Researcher: The target is a transglycosylase SLT domain-containing protein from Sutterellaceae, possibly just one domain of it: MIPLTHKIASALVGFLICAFQPVFADCFDIHGRNFGVAPDLLRAIAITESSGNPSALAGPKCSQDIGLMQINSQWLSKWNLSKSELLSNACLNIEVGARILKDNLMRFENPWEAVGAYNAGCSRLKGQDCTDARQKYAWRVFKNLQSLDDKTREKLKAIAS

The starting design is an 86-residue minibinder: MSRRERRRLEAAQLGGDELIEYGFRQYEQALRLLRELGIDPDDEEAAKFAFLALVEAGILDLDDEDDEEEVEEIKEEIREFARRRR

Predicted complex (target, then binder):
Amino acid sequence: MIPLTHKIASALVGFLICAFQPVFADCFDIHGRNFGVAPDLLRAIAITESSGNPSALAGPKCSQDIGLMQINSQWLSKWNLSKSELLSNACLNIEVGARILKDNLMRFENPWEAVGAYNAGCSRLKGQDCTDARQKYAWRVFKNLQSLDDKTREKLKAIAS
Amino acid sequence: MSRRERRRLEAAQLGGDELIEYGFRQYEQALRLLRELGIDPDDEEAAKFAFLALVEAGILDLDDEDDEEEVEEIKEEIREFARRRR
């Protein structure tokens, strides 16, 4: 019967596309999909924050930025995480970053302000100074998103597997 | 409902990949504004200023009639920005 045959053929094409994807999925793809945020946006943030370095550590002792996605140490006790976990497990680091970005996307009217807030939480900066900091960061992420190519995705995939 | 609120609701419904496409669309619209104003689209500081102005306004399409007045205001802001840099 033609309608049943079309449904089977359509399902097979869709299945082949889906089956292809799991073989090449990395933790940016997995956590991007799970949190409903774009995987390439997470990749662009990783490049912006650490240049893709899962061992990156920055900031003063009281407020360190940890690993591939530069997770701030304020999240350690809140989410029962350790610094060593965030440095040694890039996939966990990406998961935490994706959650932070998703929370921002739920909070802000402007999605690029939500991206800016990933870096500029504005606990100290107020008003236009906060807006300017968020815009500066969002622009950096956007430029890295524009330059993202398959060679860079493959390098990040090796880290995020 | 304000333009910002409408755009926020639209963005929340589209998912992550569409947000990237929105950013690229706004960037192309920013470069279009620069060309219309006779400003070099390769001038990164002008492109940044124009892009962020469209982002702040929540404008995705320069030809949207609902945005015509605000687009003209943004054009004047870009002219002022370019003038101050000379």

Where do they meet?

Modeller: Every structure and binding effect here is a computational prediction, not a measurement. The binder's second and third helices cover a target surface that includes Ala38, Leu41, Pro111, Trp112, Trp139, Phe142 and Leu145. Each round mutates the baseline, the best binder so far.

Researcher: What happens with tyrosine in place of Gln26 and glycine in place of Ala47?

Modeller: The pair is predicted to destabilize the complex greatly. Gln26, in helix 2, has no lasting target contact, and Ala47, in helix 3, only grazes the target's Trp139. Glycine may loosen its helix, but there is no reliable bound model to explain the loss.

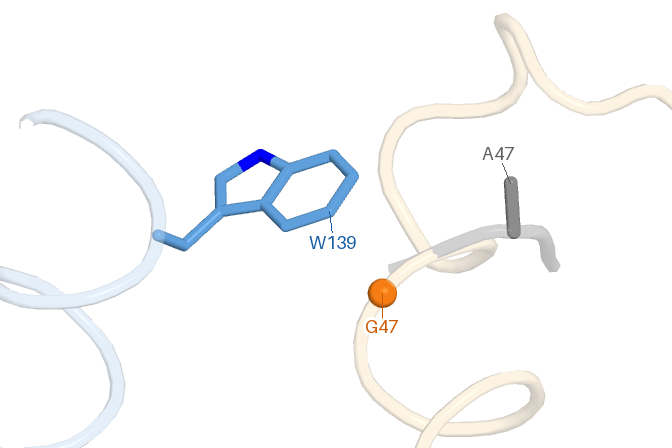
Glycine in place of Ala47, overlaid on the earlier pose near target Trp139, with old side chains gray, new ones orange and target residues blue. Each close-up shows one of several predicted models, with close polar atoms joined by dashes; the text goes by what most predictions agree on, which may be fewer bonds.

Researcher: And histidine in place of Arg8, with serine in place of Phe24?

Modeller: These are predicted to destabilize the complex. In helix 1, His8 rests against target Glu109 and Asn110, where arginine only brushed Glu109. In helix 2, however, Phe24 covered target Phe142, Leu145 and Gln146, while serine hardly reaches Phe142. That loss probably dominates.

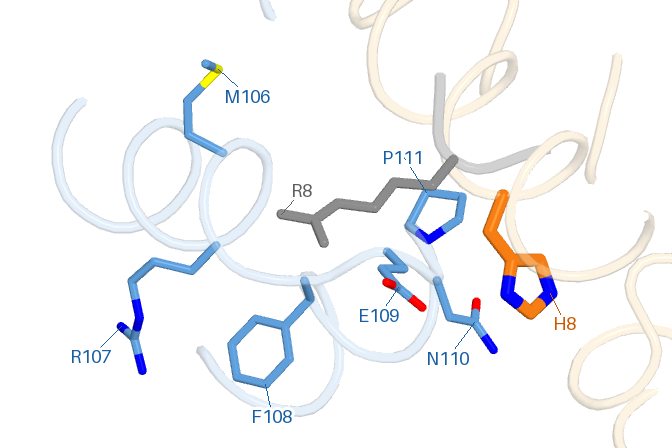
Histidine in place of Arg8, near target Glu109 and Asn110.

Researcher: What about leucine in place of Gly15 and alanine in place of Ile20?

Modeller: A large destabilization is predicted, with no dependable pose. Gly15 sits in a loop skimming target Gly36, and Ile20, in helix 2, nestles against target Ala38, Asp40, Leu41 and Leu145. Either a crowded loop or lost hydrophobic packing could be responsible.

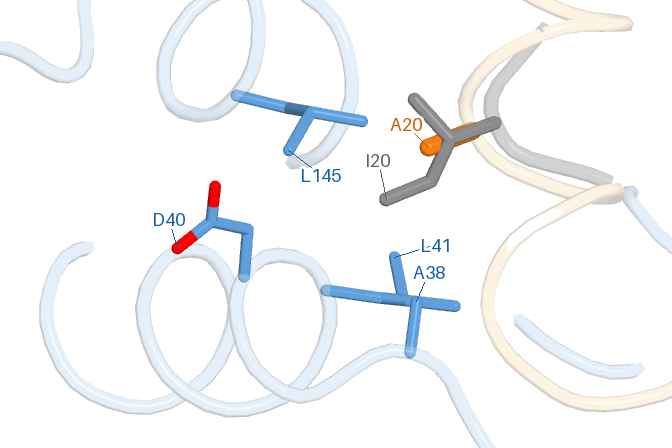
Alanine in place of Ile20, with target Ala38, Asp40, Leu41 and Leu145.

Researcher: Threonine in place of Ile20, with methionine in place of Val55?

Modeller: Together they are predicted to destabilize the complex. In helix 3, Met55 keeps valine's contact with target Trp112, adding Ala138 and a backbone hydrogen bond to Asn110. But the smaller, more polar Thr20 retains only Leu145 among its target partners, which seems the likelier cause.

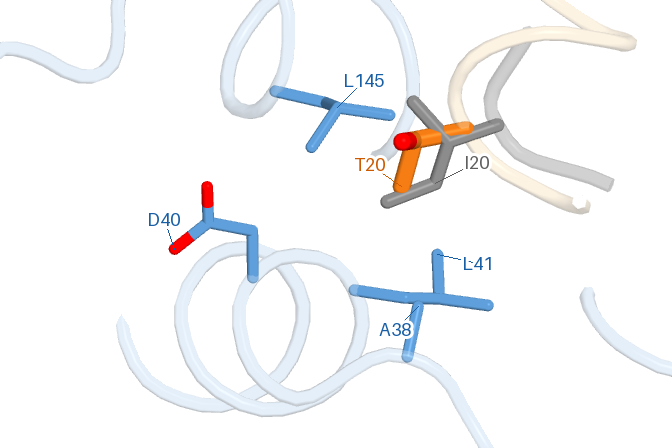
Threonine in place of Ile20, with target Ala38, Asp40, Leu41 and Leu145.

Researcher: How do glutamine in place of Arg8 and valine in place of Phe24 fare?

Modeller: They are predicted to destabilize the complex severely, and the binder cannot be placed reliably. Arg8 had little contact to lose, so I suspect valine, though hydrophobic, is too short to replace the ring against target Phe142.

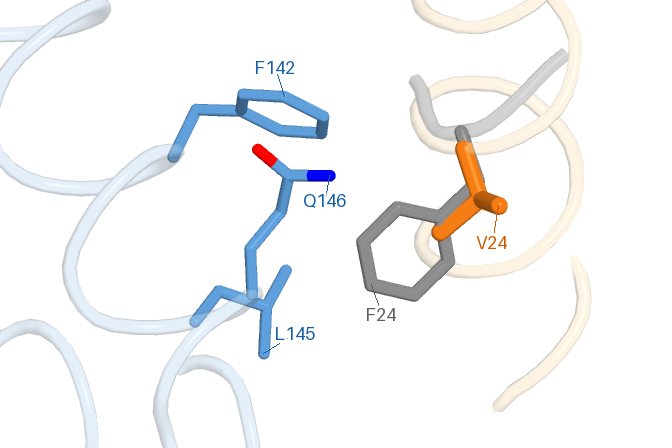
Valine in place of Phe24, with target Phe142, Leu145 and Gln146.

Researcher: And glycine in place of Phe24, alone?

Modeller: That mutation is predicted to destabilize the complex greatly. The ring's packing shrinks to a faint touch on target Phe142, and a new hydrogen bond from binder Tyr27 to target Lys143 does not compensate. This isolates position 24 as important, though glycine may also weaken the helix.

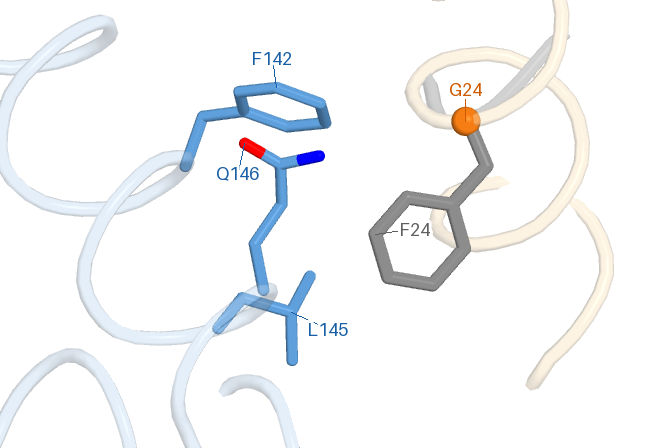
Glycine in place of Phe24, with target Phe142, Leu145 and Gln146.

Researcher: What of tyrosine in place of Phe24 and arginine in place of Lys48?

Modeller: Predicted stability is essentially unchanged, so the starting design remains the baseline. Tyr24 still meets target Phe142 and Gln146, though not Leu145, and Arg48 in helix 3 lies against target Trp139 as lysine did. An aromatic ring appears to be what position 24 needs.

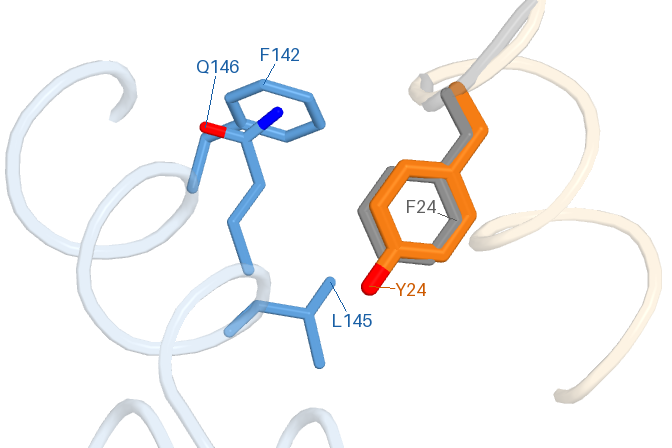
Tyrosine in place of Phe24, with target Phe142, Leu145 and Gln146.

Researcher: Isoleucine in place of Leu19, with tryptophan in place of Tyr22?

Modeller: This helix 2 pair is predicted to stabilize the complex and enters the baseline. Leu19 met only target Pro111, whereas Ile19 also reaches Leu105 and Trp112, suggesting a closer hydrophobic fit. Neither residue at 22 holds a steady target contact, but the round cannot separate the two mutations.

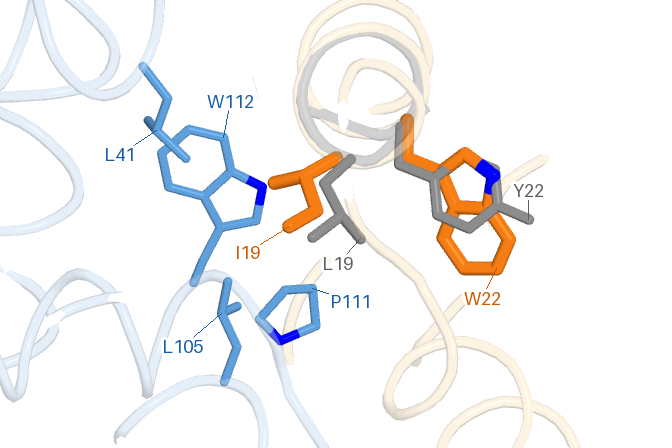
Isoleucine in place of Leu19 and tryptophan in place of Tyr22, with target Leu105, Pro111 and Trp112.

Researcher: What comes of leucine in place of Asp17 and valine in place of Ile19?

Modeller: The prediction is a destabilized complex. In helix 2, Leu17 settles against target Gly36 and Val37, where aspartate grazed Ala38 and Pro39. Val19 trades target Leu105 for Leu41 and adds a backbone hydrogen bond to Trp112. Binder Glu44 loses its hydrogen bond to target Trp139, but these mixed changes give no clear explanation.

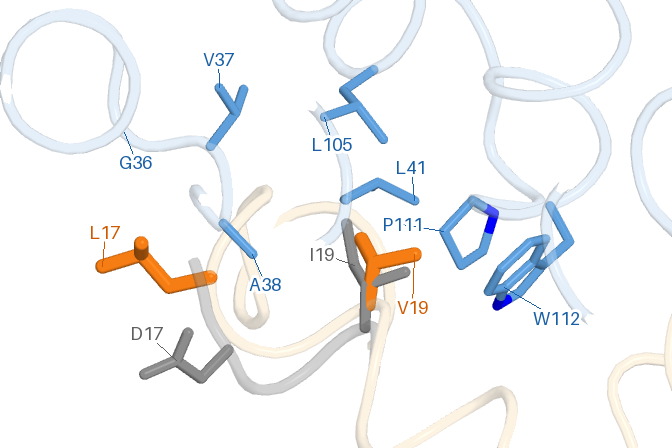
Valine in place of Ile19 and leucine in place of Asp17, with target Gly36, Val37, Pro111 and Trp112.

Researcher: And threonine in place of Tyr27?

Modeller: On its own, it is predicted to destabilize the complex sharply, leaving no trustworthy pose. Tyr27 extends from helix 2 across target Trp139, Phe142 and Gln146. Threonine presumably cannot span that largely aromatic surface.

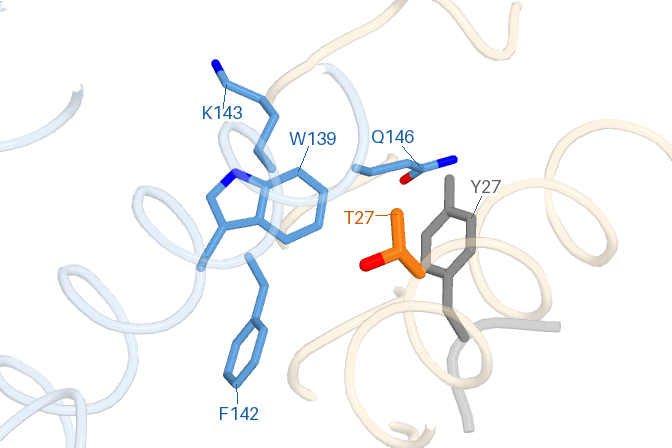
Threonine in place of Tyr27, with target Trp139, Phe142 and Gln146.

Researcher: Lysine in place of Arg8, with aspartate in place of Phe51?

Modeller: Strong destabilization is predicted, again without a reliable pose. In the baseline, Arg8 leans on target Glu109, and Phe51, in helix 3, on target Trp139 and Phe142. Lysine preserves the charge, so the more plausible cause is a carboxylate replacing a ring against hydrophobic neighbours.

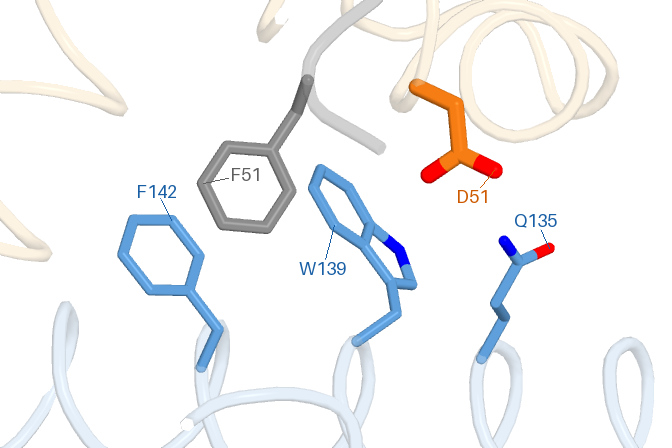
Aspartate in place of Phe51, overlaid on the earlier pose near target Trp139 and Phe142.

Researcher: What about arginine in place of Glu5 and leucine in place of Ile19?

Modeller: The complex is predicted to be about as stable, and the baseline stands. Position 5, in helix 1, has no persistent target contact either way. Leu19 loses target Leu105 but keeps Pro111 and Trp112, which cautions against crediting isoleucine alone for the earlier gain.

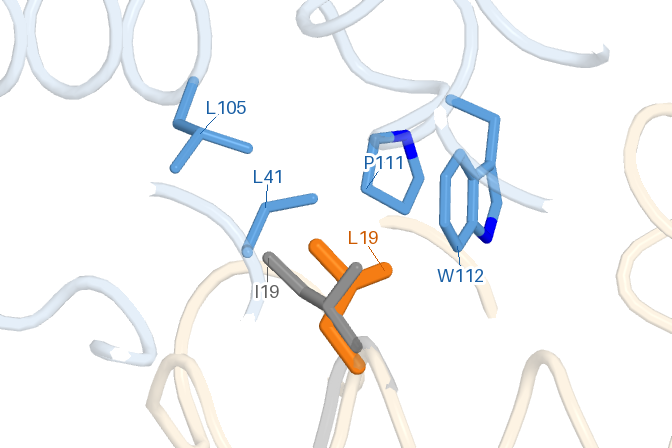
Leucine in place of Ile19, with target Leu105, Pro111 and Trp112.

Researcher: And methionine in place of Val55, by itself?

Modeller: It is predicted to stabilize the complex and is carried forward. Met55 keeps target Trp112 and adds a backbone hydrogen bond to Asn110. Binder Trp22 now meets target Pro111 and Trp112, and binder Ile19 gains a backbone hydrogen bond to that tryptophan. The patch seems to fit more snugly, which further implicates Thr20 in the earlier pairing.

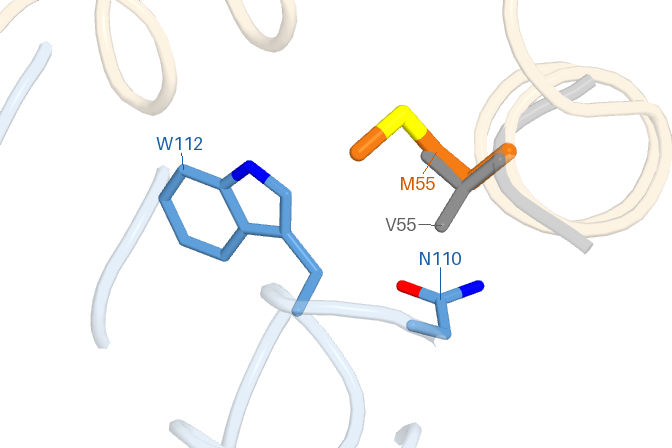
Methionine in place of Val55, with target Asn110 and Trp112.

Researcher: Phenylalanine in place of Leu52, with threonine in place of Met55?

Modeller: Stabilization is predicted, and both join the baseline. In helix 3, Leu52 met only target Gln135, while the broader Phe52 also covers Ala138 and Trp139. Thr55 hydrogen-bonds to target Asn110 and stays against Trp112, which binder Phe51 now reaches too. The contacts just gained by Ile19 and Trp22 disappear, so the added helix 3 packing may outweigh them.

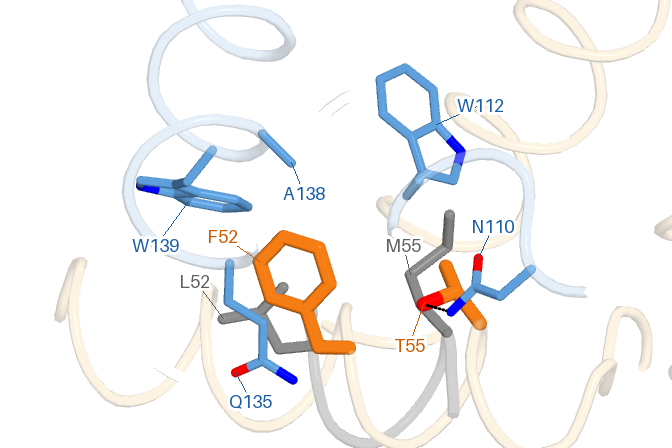
Phenylalanine in place of Leu52 and threonine in place of Met55, with target Asn110, Trp112, Gln135, Ala138 and Trp139.

Researcher: How about threonine in place of Ile20 and methionine in place of Thr55?

Modeller: They are predicted to destabilize the complex greatly. Thr20 gives up target Ala38 and Asp40, Met55 lacks the hydrogen bond to target Asn110, and binder Ile19 and Phe51 both lose target Trp112. Thr20 is again suspect, though either mutation may contribute.

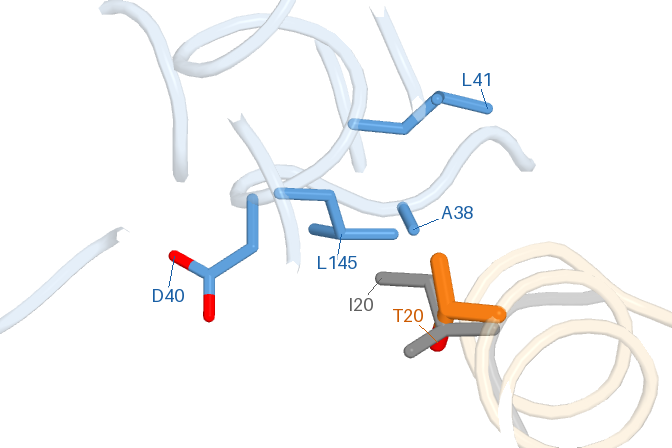
Threonine in place of Ile20, with target Ala38, Asp40, Leu41 and Leu145.

Researcher: Which design is best overall?

Modeller: The one carrying Ile19, Trp22, Phe52 and Thr55, whose confidently modelled complex is predicted to be far more stable than the starting one: MSRRERRRLEAAQLGGDEIIEWGFRQYEQALRLLRELGIDPDDEEAAKFAFFALTEAGILDLDDEDDEEEVEEIKEEIREFARRRR

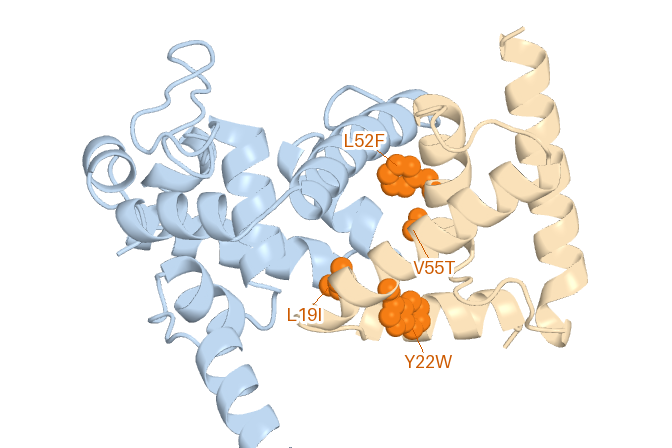
The whole final complex, with the target pale blue, the binder pale orange and side chains that differ from the start as orange spheres.

Researcher: So what does this target want from a binder?

Modeller: The predictions favor aromatic rings at binder positions 24, 27 and 51, against the target helix bearing Trp139 and Phe142. Phenylalanine or tyrosine appears to serve at 24, and Phe52 extends the cluster. They also favor isoleucine at 20, against target Ala38 and Leu145, and isoleucine or leucine at 19, against target Pro111 and Trp112. At 55, they favor a residue that packs against target Trp112 while hydrogen-bonding to Asn110, as threonine does alongside Phe52.

They argue against small side chains at 24 and 27, and, less directly because those mutations came in pairs, against a smaller or polar residue at 20, a negative charge at 51 and glycine within helix 3.